# Fitting a minibinder to a bacterial HU protein

The surface this binder covers on its target, a bacterial HU family DNA-binding protein, spans helices and neighboring strands. It mixes leucine, isoleucine and phenylalanine with positively charged lysine and arginine.

The target sequence is: MTQQQLIERLAERTQTTKAEAKRNLEALTAIIAEALQNGERIQLPHLGSFEVQESAPRTGRNPRTGEPLQIAAKKKIRFKAGSELAGNVSKK

The binder, 68 residues in three helices, starts as: SRPEEAMANLEKLLEEMDTEDVEEFKEDSEEAIEIGEENAEENAFGLILIAIGQQFVKLAEKVLEKNS

Structure prediction before any mutation:
């Protein structure tokens, strides 16, 4: 499904114009990106949450070459769908 | 515009993550897309979840390509 198709369906479902739906989606995406850049956890009602976790320094691998790398302590990002939405999938 | 700047800043953050952690973020985003697709017929939040997930998968793929 393309982003344009998503915006069209979103506008229909929220009873807004396509321009409003697009702006709201873009603003929401930007809010998420900015929160993550600041190391913040962000919980979005119904959608889910993004969590920033810190990884300890370790030796990892380049997944394309398999060669060892030294990995400094870094933040990593986890994305979890909201429990209501995820629960619908598991209802089967 | 402002969304493009925010996405560029997130790309930079992903570039600072190790490859395995970027792959995990991509997988989280793909799972979010799947959950969104299961909900999209009845729930507008399913559509939003797909849209966000697709943007983040694309961003993670761009970073992984650079790390190759």
């Amino acid at each position: 499904m393309t982003q344009q198709q998503l915006i069209e369906r979103l506008a229909e479902r929220t009873q807004t114009t396509k321009a409003e739906a697009k702006r709201n989606l873009e603003a929401l995406t930007a809010i998420i990106a900015e929160a993550l850049q600041n190391g913040e956890r962000i919980q979005l009602p119904h959608l889910g949450s993004f969590e920033v976790q810190e990884s300890a320094p370790r030796t990892g691998r380049n997944p394309r070459t398999g060669e060892p790398l030294q990995i400094a302590a870094k933040k990593k990002i986890r994305f979890k769908a909201g429990s209501e939405l995820a629960g619908n999938v598991s209802k089967k | 515009s402002r969304p493009e700047e925010a996405m560029a800043n997130l790309e930079k953050l992903l570039e600072e993550m190790d490859t395995e952690d970027v792959e995990e973020f991509k997988e989280d985003s793909e799972e979010a897309i799947e959950i969104g697709e299961e909900n999209a017929e009845e729930n507008a939040f399913g559509l939003i979840l797909i849209a966000i997930g697709q943007q983040f998968v694309k961003l993670a793929e761009k970073v992984l390509e650079k790390n190759s």

All structures and binding effects here are computed rather than measured. Each mutant carries one or more swaps in the binder and is compared with the working design, the best so far, which it replaces only if predicted to bind better.

## The loop before helix 3, and helix 1

Does E42N leave the binder holding the target better or worse? Neither; predicted binding looks about equal. Glutamate and asparagine both merely graze target Arg13, so the negative charge seems to contribute little here.

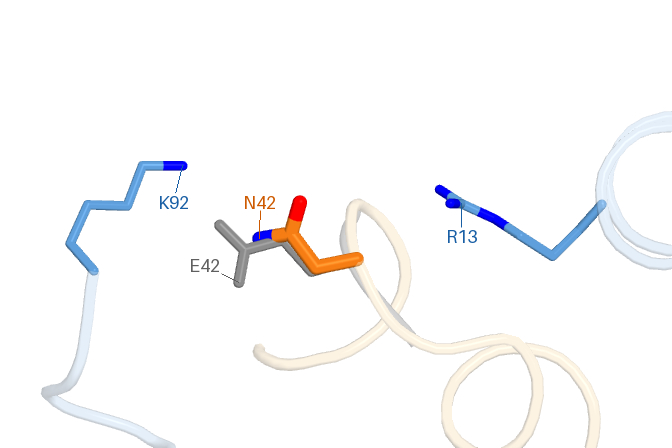
E42N near target Arg13 and Lys92, with the old side chain gray, the new one orange and target residues blue. In every panel, a dashed line is a polar contact in that particular model; the description keeps to bonds found in a majority of the models.

Will the target be bound less tightly after L10F? No, more tightly in the prediction. Binder Leu10 rests against target Ala33 and Leu36; phenylalanine keeps both and also reaches Gln37 and Ile77. The larger ring probably fills the space between helix and strand better, outweighing a lost salt bridge from binder Arg2 to target Glu34. L10F joins the working design.

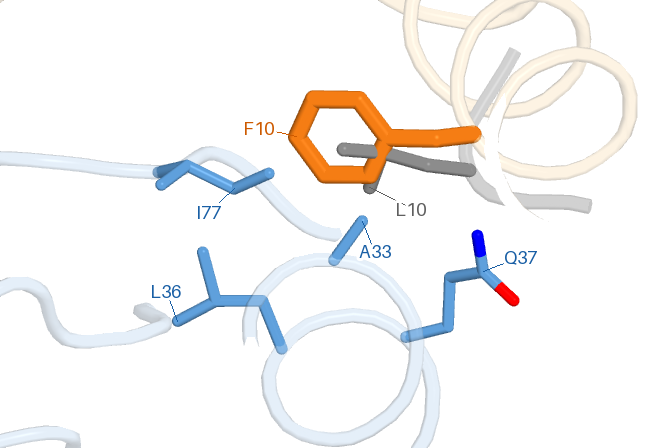
L10F among target Ala33, Leu36, Gln37 and Ile77.

Does P3F+E37V+N39F improve binding? No, modelled binding is on a par. Binder Phe3 meets target Glu26 and Thr29, while position 39 trades target Leu47 for Leu85 and Val89. Binder Val37 loses glutamate's hydrogen bond to the backbone of target Met1, so gains and losses may cancel.

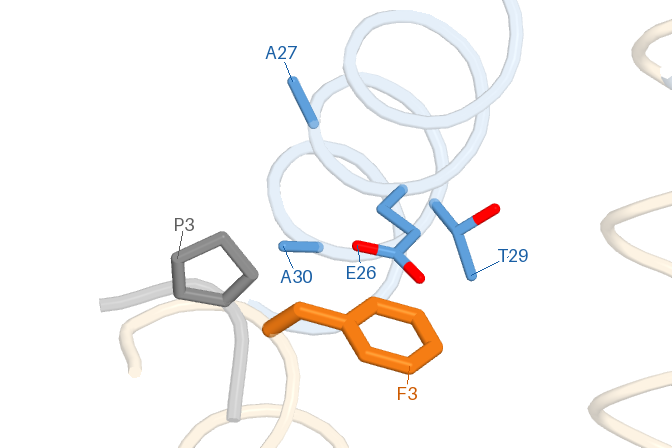
P3F beside target Glu26, Ala27, Thr29 and Ala30.

## Helix 2 and the target's strands

Is binding better or worse with A32G? Far worse, by prediction. Binder Ala32 sets its methyl group against target Phe79, which glycine hardly reaches. The binder shifts, and its Ile35 loses target Leu47 and Phe79. In this working design, the methyl may help seat the helix.

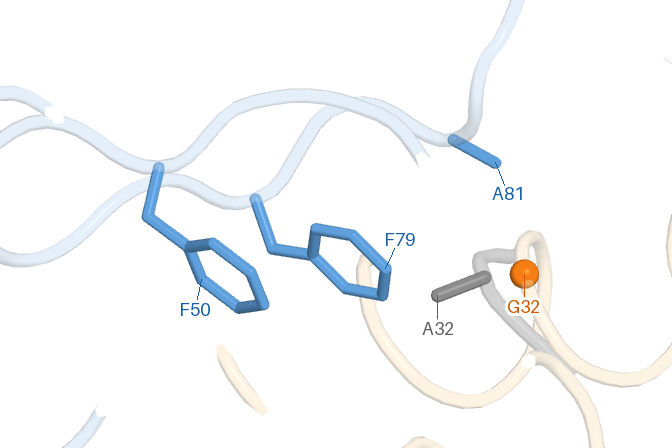
A32G near target Phe50, Phe79 and Ala81.

Will E24Y loosen the hold on the target? No, it is computed to be about equally tight. Binder Glu24 forms salt bridges with target Lys76 and Arg78, whereas tyrosine only brushes Arg78. Those bridges appear dispensable, perhaps because other acidic side chains remain nearby.

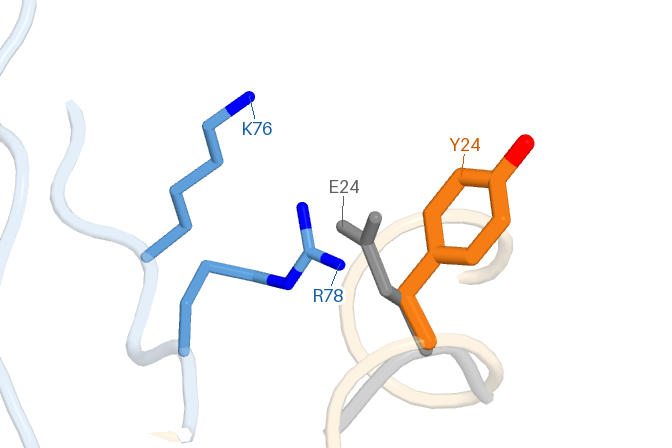
E24Y beside target Lys76 and Arg78.

## Helix 3 and its neighbors

Does the I48E+I50D+Q54V mutant bind better? No, predicted binding is level. Despite their new charges, binder positions 48 and 50 still touch target Leu28 and Leu6, respectively. Binder Val54 gives up a hydrogen bond to the backbone of target Met1. The contacts do not explain this tolerance.

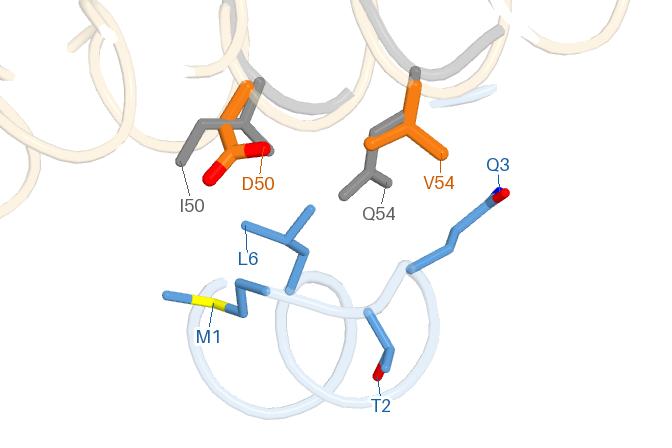
Q54V and I50D near target Met1, Thr2, Gln3 and Leu6.

Does N43F help or hurt binding? Neither, as modelled. Binder Asn43 hydrogen-bonds to the backbone of target Pro45 and touches Leu47. Phenylalanine cannot make that bond and leans on target His46 instead, apparently an even trade.

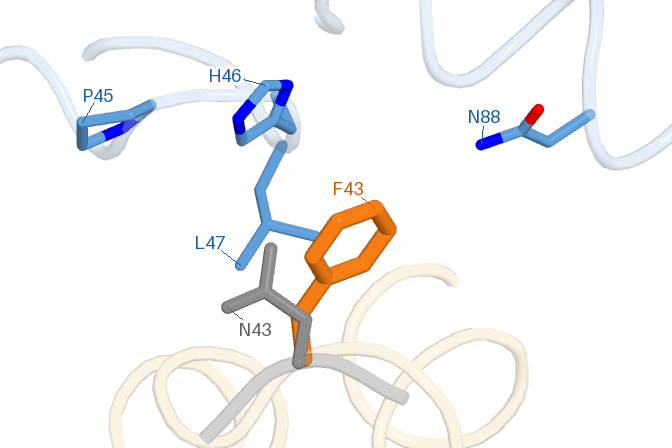
N43F near target Pro45, His46, Leu47 and Asn88.

Will the target be held less tightly after A6R+E24W+D28W? Yes, far less tightly in the prediction. Binder Arg6 gains a salt bridge with target Glu34. The tryptophans still touch the strand but forfeit the acids' bridges to target Lys76 and Arg78 and a hydrogen bond to the Phe79 backbone. Since E24Y is tolerated, suspicion falls on losing binder Asp28, or both acids together, though no swap is isolated.

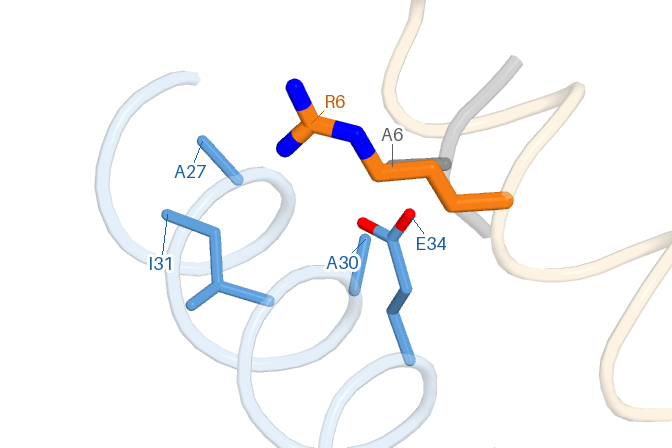
A6R beside target Ala27, Ala30, Ile31 and Glu34.

Does N43S+F45Y+I50V improve on the working design? No, expected binding is much the same. Binder Tyr45 keeps an aromatic ring against target Leu44 and Pro45. Binder Ser43 drops the bond to target Pro45, and the shorter Val50 keeps target Leu6 but loses Met1, seemingly at little net cost.

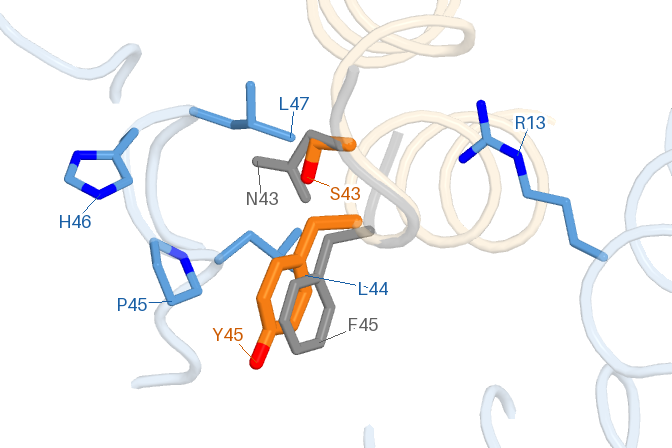
F45Y and N43S near target Arg13, Leu44, Pro45, His46 and Leu47.

## Along the positively charged strand

Does M7R+D28I+A32T leave binding better or worse? Far worse by prediction, with no reliable placement of the binder. Beforehand, binder Met7 touches target Thr29, Asp28 pairs with target Arg78, and Ala32 meets target Phe79. Removing the acid or crowding the ring could be responsible, but there are no trustworthy new contacts to consult.

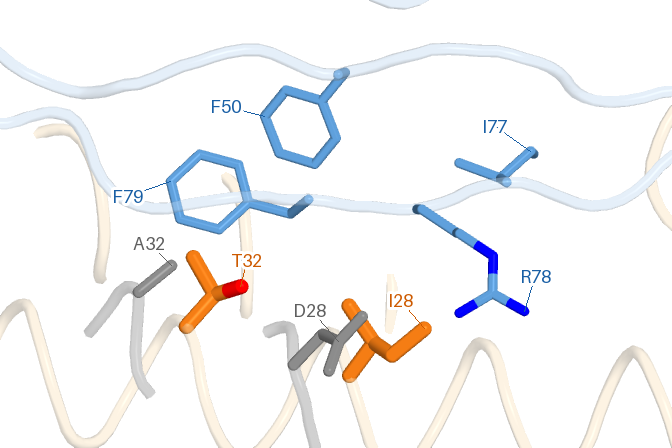
D28I and A32T with target Phe50, Ile77, Arg78 and Phe79.

Will D18S weaken binding? No, computed binding is about as tight. Binder Asp18 forms a salt bridge with target Lys74, while serine finds no lasting partner. This loop's charge pair may be worth little, as is common where water competes.

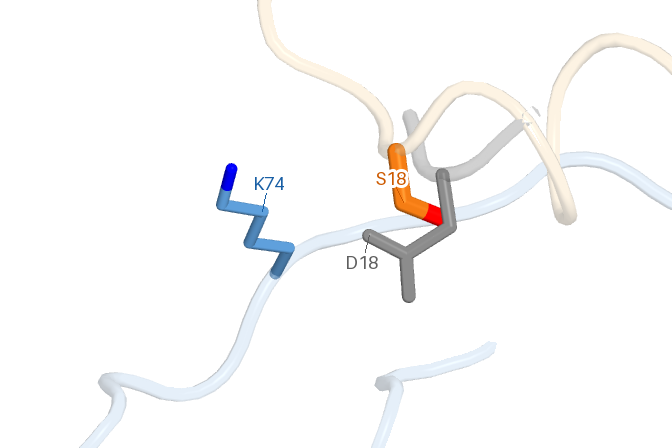
D18S beside target Lys74.

Does D21E improve binding? No, predicted binding declines. Binder Glu21 still touches target Lys76 but lacks aspartate's salt bridge, and binder Glu24 loses its own bridge to target Arg78. The charge is unchanged, so the extra length probably disturbs how these side chains pair up.

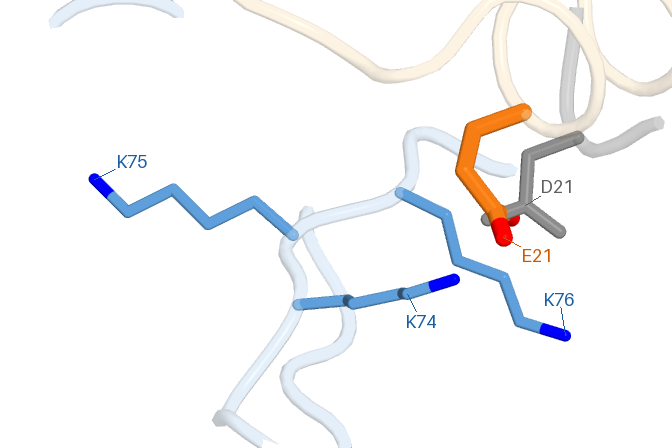
D21E near target Lys74, Lys75 and Lys76.

## The hydrophobic center and its rim

Is the target bound better or worse with L13M+I52Q+Q55R? Better, as modelled. Binder Gln52 keeps isoleucine's contacts with target Ile32 and Phe50 and adds a hydrogen bond to the Thr29 backbone, while binder Arg55 largely withdraws from that threonine. Binder Met13 keeps target Gln37 and exchanges Lys75 for the hydrophobic Ile77. Either the bond or the new packing could help, but their shares are unknown. All three swaps enter the working design.

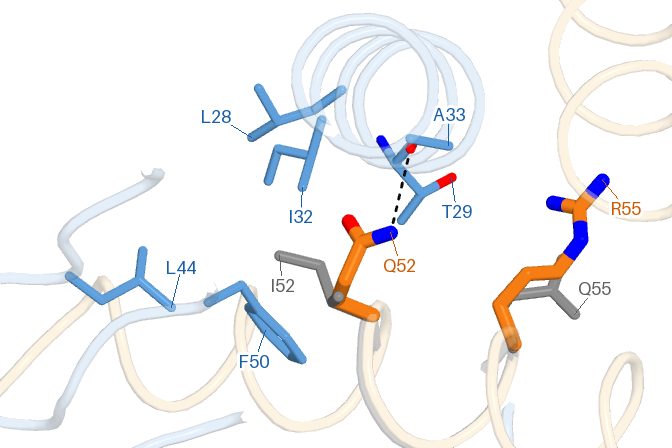
I52Q and Q55R among target Leu28, Thr29, Ile32, Ala33, Leu44 and Phe50.

Will A32G make this updated working design bind less tightly? No, about equally tightly in the prediction. Glycine again scarcely reaches target Phe79, and binder Ile35 again loses that ring, but now keeps target Leu47 while the binder stays in place. The need for the methyl seems to depend on the rest of the interface.

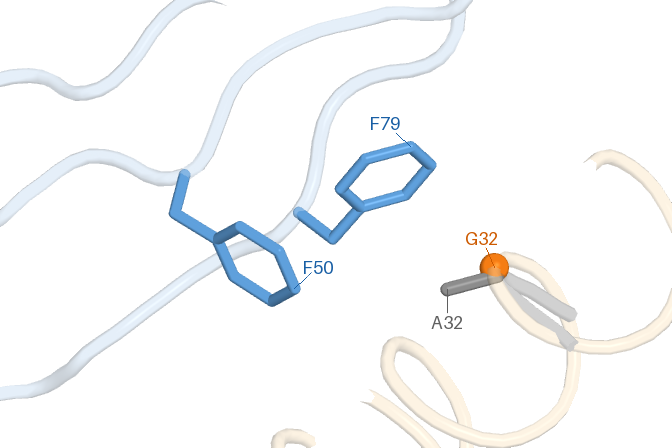
A32G beside target Phe50 and Phe79.

Does D28E+N39H+E41D strengthen binding? No, computed binding is comparable. Binder Glu28 preserves the bridge to target Arg78 and the bond to the Phe79 backbone, suggesting either acid can serve. Binder His39 stays against target Leu47, and binder Asp41 replaces a backbone hydrogen bond to target Arg13 with a salt bridge.

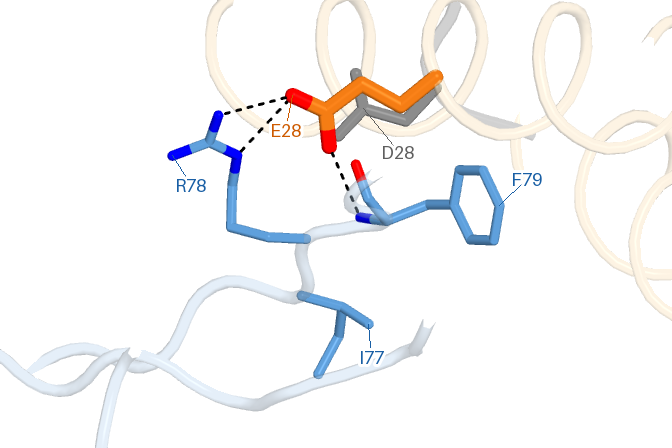
D28E beside target Ile77, Arg78 and Phe79.

Does D28E+A32G+G46A leave binding stronger or weaker? Far weaker, by prediction. Binder Glu28 retains aspartate's contacts, Gly32 loses most contact with target Phe79, and position 46 only skims target Leu47 before and after. The first two swaps are tolerated in separate mutants, so their combination or the added methyl at 46 may be responsible. The contacts do not settle which.

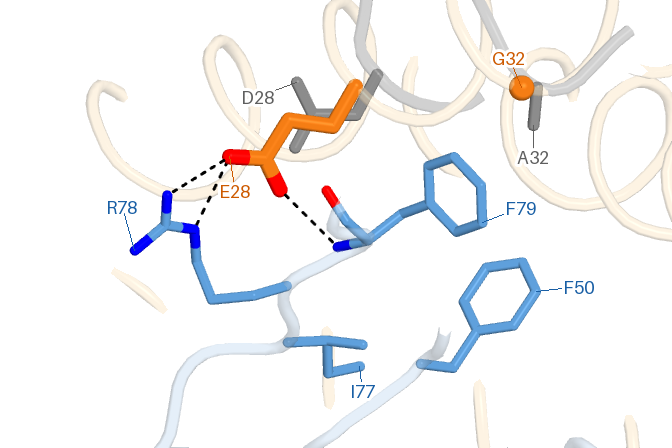
D28E and A32G near target Phe50, Ile77, Arg78 and Phe79.

Will E41D alone loosen the grip? No, the expected grip is about the same. Binder Glu41's backbone hydrogen bond to target Arg13 gives way to a salt bridge from aspartate to target Arg9. With two arginines within reach, this edge seems to accept several arrangements.

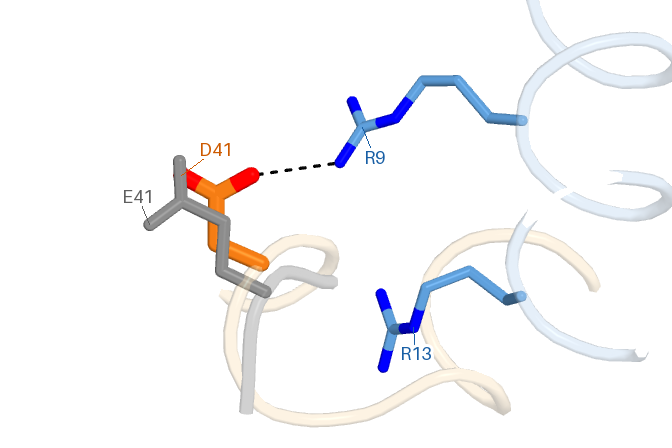
E41D near target Arg9 and Arg13.

## What this target wants from a binder

The best design carries L10F+L13M+I52Q+Q55R and is predicted to bind far better than the start, with a confidently modelled interface.

Its sequence is: SRPEEAMANFEKMLEEMDTEDVEEFKEDSEEAIEIGEENAEENAFGLILIAQGQRFVKLAEKVLEKNS

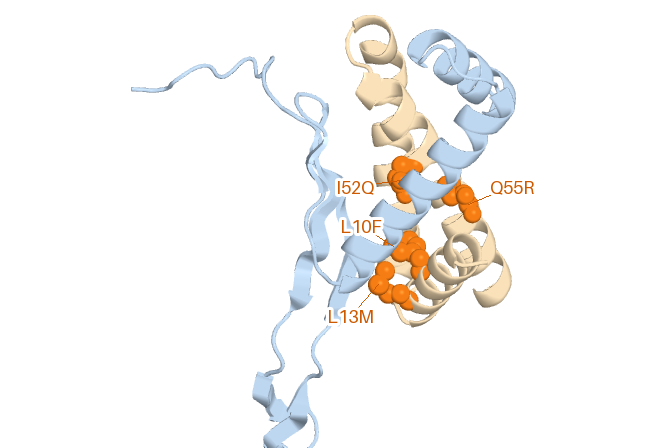
The final complex, with the target pale blue, the binder pale orange and side chains that differ from the start as orange spheres.

The predictions favor a large hydrophobic ring at binder position 10, reaching from target Ala33 and Leu36 to Ile77. They also favor binder Met13, Gln52 and Arg55 as a set, with glutamine supplying both packing and a hydrogen bond. Binder Ile35, Leu49 and Phe56 cover more of the hydrophobic center, though no mutant tests them.

Along the target's charged strand, the predictions favor the short Asp21 on the binder, an acid at binder position 28 to engage target Arg78 and the Phe79 backbone, and alanine as the safer choice at binder position 32. They argue against lengthening binder Asp21, against combinations that replace its Asp28 with a hydrophobic residue, and against D28E+A32G+G46A. The swaps tried at binder positions 18, 39 and 41 to 43 leave predicted binding about the same, so a new contact there is no promise of a gain.